Interviewer: The target is Armadillo repeat-containing protein 7 from Ixodidae, possibly one domain of it: MTRYDPKERFRYLKELVTEFHTSGSNEAKEQVLANLANFAYDPINYDHLKRLNIVNLFMDQLDSANDNLREFAIGGICNLTSDQDFRTEVLKPENLGKLISCLSTSQEETVLSAITTLISLGLSGCQSDITTASVIDCMVRYSESPNTRLSNLAKLFLEDICSPEQINSVANAASAAVP

The starting nanobody, numbered sequentially along its chain, is: QVQLVESGGALVQPGGSLRLSCAASGFTDSIKFMRWYRQAPGKEREWVAAIGPEFGPTTYEDSVKGRFTISRDDARNTVYLQMNSLKPEDTAVYYCAASTKPGLLFRLEESDFDHWGQGTQVTVSS

The predicted pose of the binder on its target:
Amino acid sequence: MTRYDPKERFRYLKELVTEFHTSGSNEAKEQVLANLANFAYDPINYDHLKRLNIVNLFMDQLDSANDNLREFAIGGICNLTSDQDFRTEVLKPENLGKLISCLSTSQEETVLSAITTLISLGLSGCQSDITTASVIDCMVRYSESPNTRLSNLAKLFLEDICSPEQINSVANAASAAVP
Amino acid sequence: QVQLVESGGALVQPGGSLRLSCAASGFTDSIKFMRWYRQAPGKEREWVAAIGPEFGPTTYEDSVKGRFTISRDDARNTVYLQMNSLKPEDTAVYYCAASTKPGLLFRLEESDFDHWGQGTQVTVSS
Repeated sequence: MTRYDPKERFRYLKELVTEFHTSGSNEAKEQVLANLANFAYDPINYDHLKRLNIVNLFMDQLDSANDNLREFAIGGICNLTSDQDFRTEVLKPENLGKLISCLSTSQEETVLSAITTLISLGLSGCQSDITTASVIDCMVRYSESPNTRLSNLAKLFLEDICSPEQINSVANAASAAVP
Repeated sequence: QVQLVESGGALVQPGGSLRLSCAASGFTDSIKFMRWYRQAPGKEREWVAAIGPEFGPTTYEDSVKGRFTISRDDARNTVYLQMNSLKPEDTAVYYCAASTKPGLLFRLEESDFDHWGQGTQVTVSS
């Protein structure tokens, strides 16, 4: 018995997208967005998700006042960066700006997912797009955090994605800027 | 309330196979995620495999990838763990757990699971 039917899968994902856009309930929207983010974990769904414009749907939630929608959206985006077409969409300037802005939120899970997403982009050959002075400065500050979840990921970004010269350049500029 | 009952644990030889079952009852519509955990003697409980909503993805701990498969039968409200190529290191009590809150399958922690079964013993020994 086959467990995967592409037509049924697309129909189900389309119903989720439709429910997300039409629901008036925050609880329903949170559940649906979480489900969509979870489907983004499995590449078998990616052709369907591309047809449904899933990157735009997630990106629209990154500036939501609802912490859960923001968290689920950035988690979904993180999953999608394993795919080249989705990476291209995420790297569009407006979208990349929204992703980088998630580094400044107070919500730990959202920050963790943003750092993880940037690591994934860097490991996929997109390091030049994301190793800006502001991103590196942010990672240096997180690497010194007493929160080991944040510091471990930030150190991984600095170690695996950045060059020592880039890191030293940002650290030197930050010291020079202090009065 | 949600109740979970595991079954299928047994003594098997290395290289053998077992299928564990986790039958859910009660308010099963509230279940968002199911996970298998295991706890070997003297060790902390560790996650094994997880499954999300209908058609949703499955995730596996690295040491069981390719050997274990989690699946679901919604008509019976049952989740299965098919364990192949069993090793002595797989010896543990296996627990089924459920979460009734929305969440990201790849970000779940043990504390997110609010319903637990009593466990079933799997022993892999020659």

Designer: All structures and binding outcomes here are computed predictions, not measurements.

Interviewer: Does F106S, in the binder's CDR3, weaken binding?

Designer: No, predicted binding looks unaffected. Phe106 rests against target Tyr41, Gly75 and Asn79, whereas serine only grazes Asn79. New contacts may compensate, including a salt bridge from binder Arg107 to target Glu109. The starting design remains the current lead.

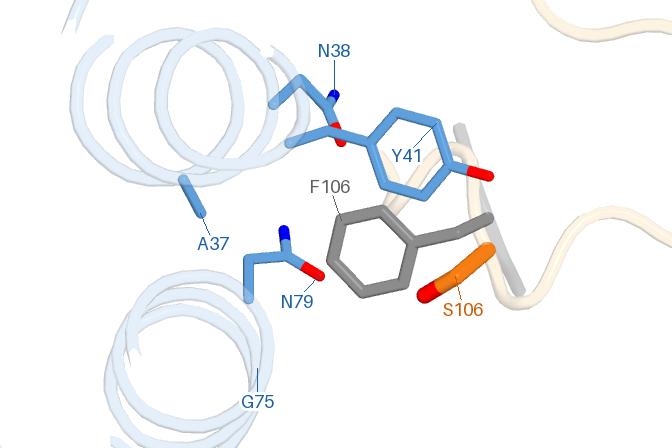
F106S near target Tyr41, Gly75 and Asn79, with the old side chain gray, the new one orange and target residues blue. Only one of the repeated predictions is pictured each time, with dashes for its possible hydrogen bonds; only those that persist from model to model count as bonds in the text.

Interviewer: Does F106E make it a better or a worse binder?

Designer: Neither; it is predicted to stay comparable. Glutamate keeps only the contact with target Tyr41, so the aromatic ring seems dispensable.

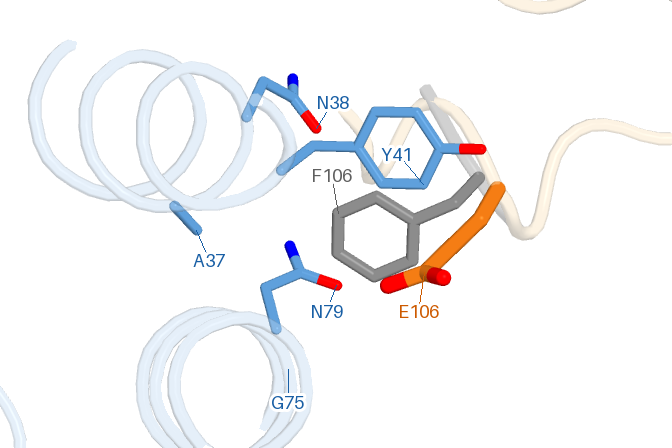
F106E beside target Tyr41, Gly75 and Asn79.

Interviewer: So if I introduce L104F and F106P in CDR3, does binding go down?

Designer: Yes, predicted binding drops. In the current lead, Leu104 lies against target Phe72, but this mutant cannot be placed reliably. Extra bulk or proline's constrained backbone could be responsible.

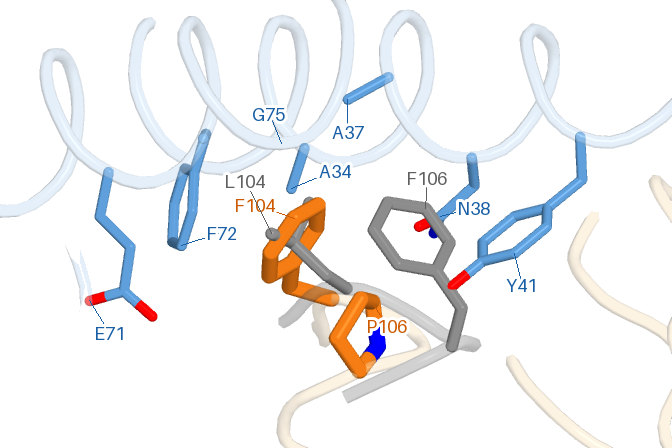
L104F and F106P with target Asn38, Tyr41 and Phe72.

Interviewer: Weaker or stronger: the binder with F55A in CDR2 and L105N in CDR3?

Designer: Far weaker in the prediction, with no dependable bound structure. Phe55 normally covers target Tyr12 and Phe39, while Leu105 sits against target Asn38. Both substitutions remove hydrophobic surface, a plausible cost, but their effects cannot be separated.

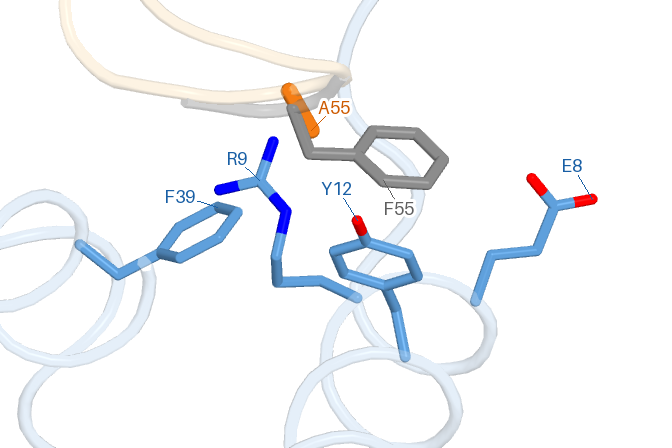
F55A overlaid on the earlier design's pose, near target Tyr12 and Phe39.

Interviewer: Does F106I render the binder less effective?

Designer: No, it is modelled as about equally effective. Isoleucine still reaches target Tyr41, though not Gly75 or Asn79. Small, charged and branched side chains all appear acceptable here.

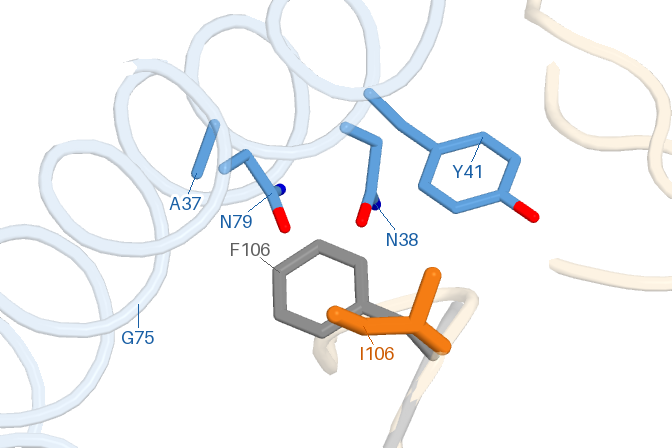
F106I alongside target Tyr41, Gly75 and Asn79.

Interviewer: Does L105F weaken binding?

Designer: No, it strengthens predicted binding, and this mutant becomes the current lead. Like leucine, phenylalanine lies against target Asn38 and hydrogen-bonds to it through the binder's backbone. A flat ring may cover that amide better, but the contacts alone don't explain the gain, and some elsewhere are lost.

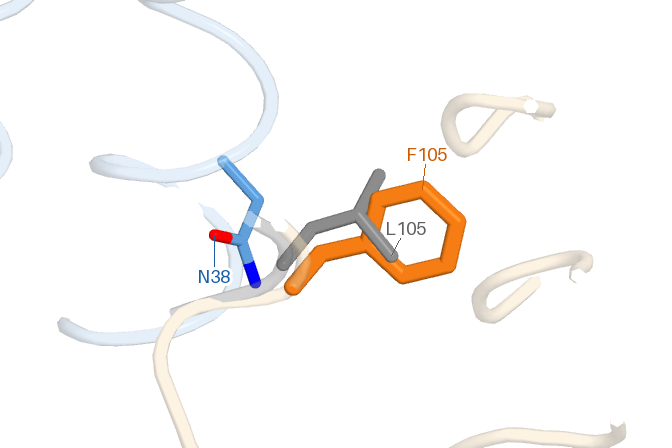
L105F next to target Asn38.

Interviewer: Is the current lead better or worse with L104F alone?

Designer: Far worse, by prediction. Leucine's fit against target Phe72 gives way to an uncertain binding mode. Since phenylalanine is also hydrophobic, I suspect its size or shape is the problem.

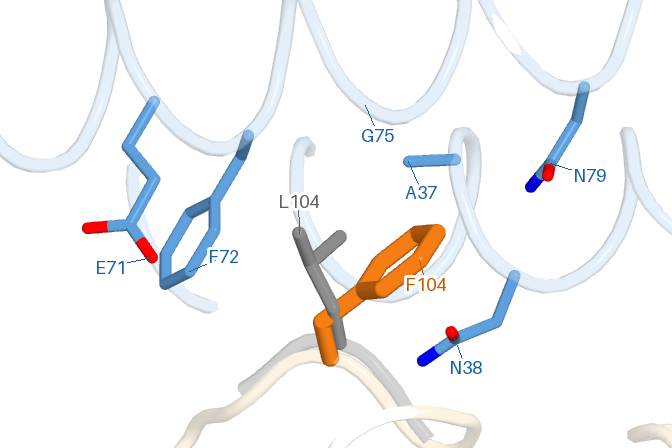
L104F among target Ala37, Phe72 and Gly75.

Interviewer: If I introduce G103W and R107Y in CDR3, does binding go down?

Designer: Yes, computed binding falls sharply, and no convincing pose emerges. Beforehand, Gly103's backbone hydrogen-bonds to target Asn38, and Arg107 to target Ser113. Tryptophan may crowd the loop, or tyrosine may fail to replace arginine's charge and reach.

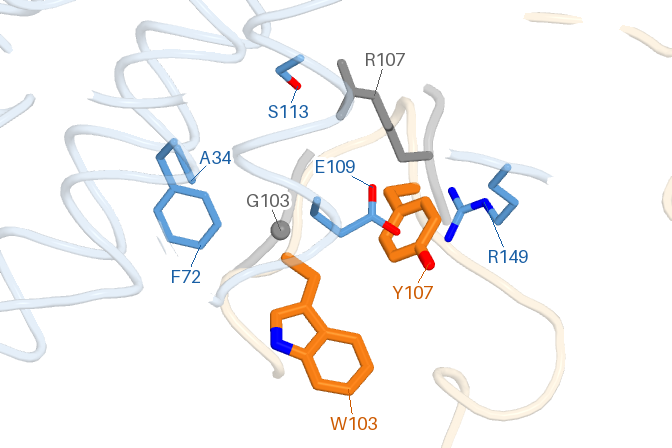
G103W and R107Y overlaid on the earlier design's pose, with target Phe72, Glu109 and Ser113.

Interviewer: Weaker or stronger with P53G in CDR2 and S99A in CDR3?

Designer: Stronger, as modelled, so both join L105F in the current lead. Pro53 only brushes target Asn35, and Gly53, Ser99 and Ala99 make no lasting target contact. The contacts don't explain this gain; either substitution might help its loop settle.

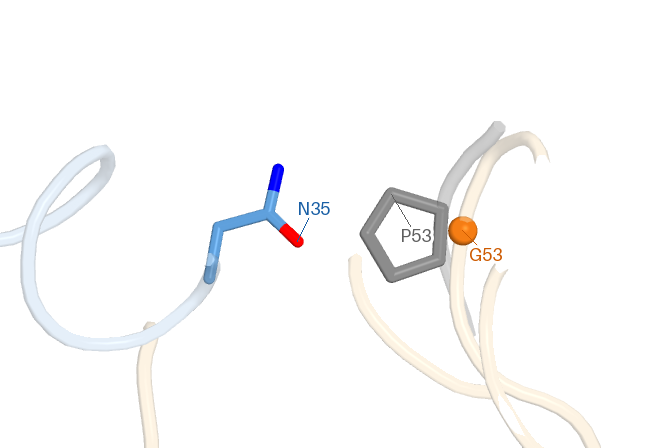
P53G near target Asn35.

Interviewer: Does P102K, in CDR3, make the binder less effective?

Designer: Yes, it is predicted to be less effective. Lysine forms a salt bridge with target Glu30 but gives up proline's packing against target Gln31 and Phe72, and other contacts rearrange. The charge pair probably cannot repay the lost fit and rigidity.

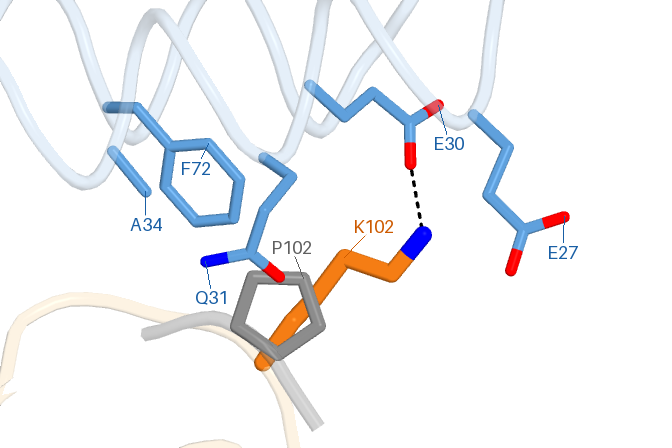
P102K with target Glu30, Gln31 and Phe72.

Interviewer: Do G103F and L104F together weaken binding?

Designer: Yes, predicted binding weakens greatly. The current lead's Leu104 nestles against target Phe72 and Gly75, while the mutant's placement is unresolved. L104F is damaging alone, so this says little about position 103.

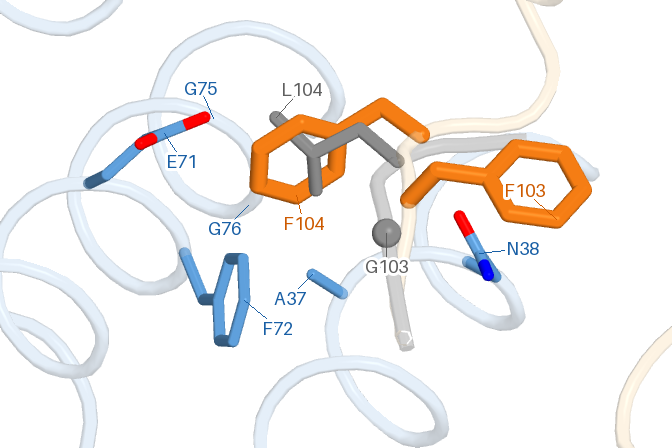
G103F and L104F near target Asn38, Phe72 and Gly75.

Interviewer: Would F33N in CDR1 with L104S give a better or a worse binder?

Designer: A much worse one is predicted, with no trustworthy pose. Binder Phe33 only skims target Asn38, whereas Leu104 packs against target Phe72 and Gly75. Small, polar serine may leave that patch unfilled, though F33N could also contribute.

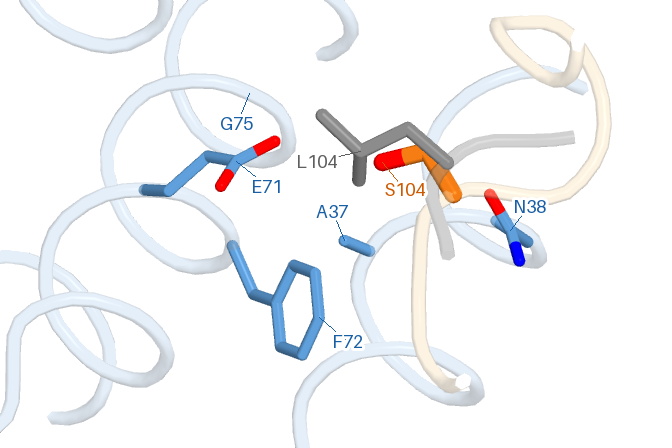
L104S overlaid on the earlier design's pose, beside target Phe72 and Gly75.

Interviewer: So if I combine K32R in CDR1 with L104F, does binding go down?

Designer: Yes, modelled binding drops steeply. Lys32 normally leans on target Gln31, but the mutant complex is too uncertain to show what arginine does. K32R preserves the charge, and L104F alone could account for the loss.

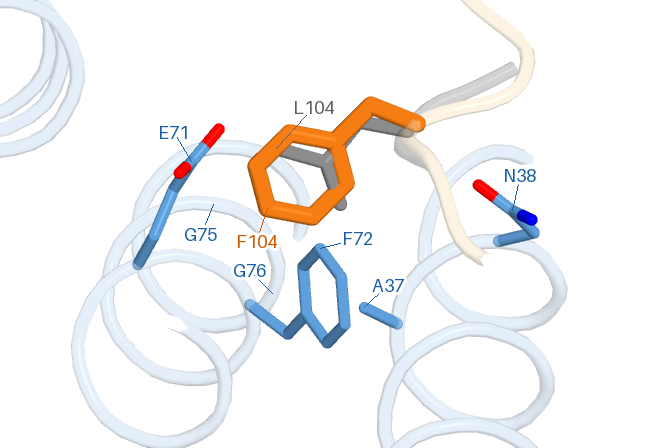
L104F with target Asn38, Phe72 and Gly75.

Interviewer: Weaker or stronger: P102F with L104F?

Designer: Much weaker, according to the prediction. Both original residues touch target Phe72, and the mutant finds no reliable placement. Two added rings may overcrowd that spot, though P102F's own effect is unknown.

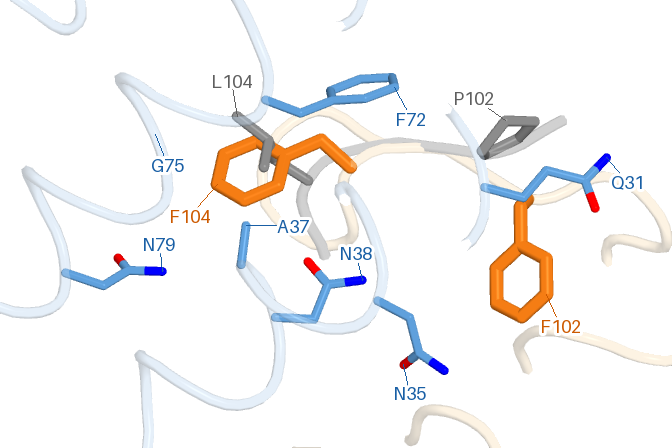
P102F and L104F around target Gln31, Phe72 and Gly75.

Interviewer: Does E54P, in CDR2, leave the binder less effective?

Designer: Yes, it is expected to bind less well. Proline keeps glutamate's contact with target Tyr12, but binder Pro102 loses its packing against target Phe72. A stiffer CDR2 may alter how CDR3 sits.

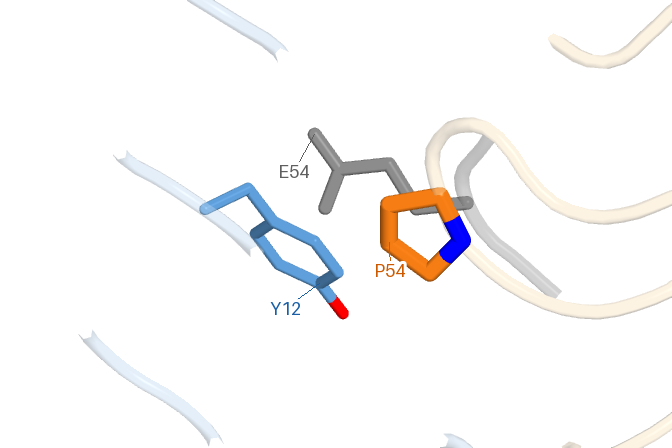
E54P beside target Tyr12.

Interviewer: Does G103L weaken binding?

Designer: No, it strengthens computed binding and enters the current lead. The backbone hydrogen bond to target Asn38 survives while the pose shifts. Binder Pro57 gains packing against target Asn35, Asn38 and Phe39, as Glu54 leaves target Tyr12 and Phe55 leaves target Glu8 and Arg9. The benefit may come from this reseating, since leucine adds no steady contact itself.

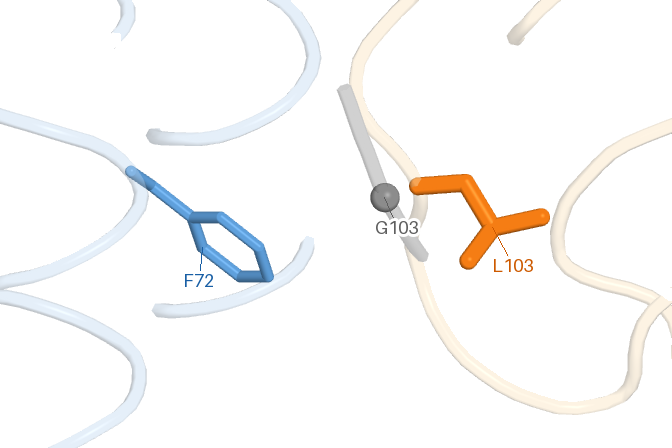
G103L near target Phe72.

Interviewer: Do T59V in CDR2 and L104Q make a better or a worse binder?

Designer: A far worse one, as predicted. Valine retains threonine's contact with target Tyr41. Glutamine still touches target Phe72 and hydrogen-bonds to its backbone, but loses leucine's contact with target Ala34. Burying a polar amide may cost more than that bond returns, although T59V cannot be ruled out.

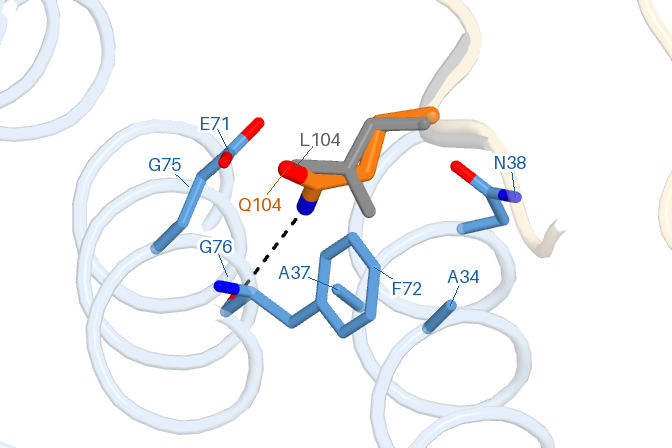
L104Q among target Ala34, Phe72 and Gly75.

Interviewer: Which design is best overall?

Designer: The one carrying P53G, S99A, G103L and L105F. It is predicted to bind far better than the start, with a confidently modelled interface: QVQLVESGGALVQPGGSLRLSCAASGFTDSIKFMRWYRQAPGKEREWVAAIGGEFGPTTYEDSVKGRFTISRDDARNTVYLQMNSLKPEDTAVYYCAAATKPLLFFRLEESDFDHWGQGTQVTVSS

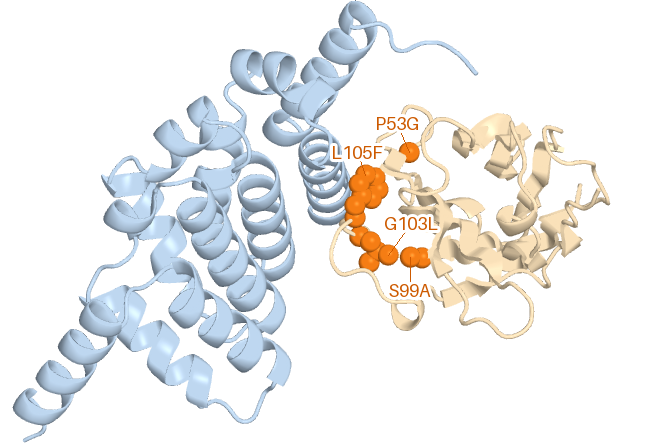
The final complex, with the target pale blue, the binder pale orange and side chains that differ from the start as orange spheres.

Interviewer: What does this target want from a binder?

Designer: The predictions favor a largely hydrophobic CDR3 stretch laid against the target's helices. Binder Leu104 fits against target Ala34 and Phe72, and Pro102 against target Glu30, Gln31 and Phe72. Leucine at 103 and phenylalanine at 105 are preferred, with both backbones hydrogen-bonding to target Asn38.

Around that core, binder Phe55 and Pro57 provide nonpolar packing, while Lys32 and Arg107 form salt bridges with target Glu27 and Glu109, respectively, though no mutant isolates their contributions. Binder Gly53 and Ala99 are favored as a pair, and position 106 tolerates varied side chains in the starting design.

The predictions disfavor lysine at binder position 102, proline at 54 and, above all, replacing Leu104: every mutant with an aromatic or polar residue there fares worse.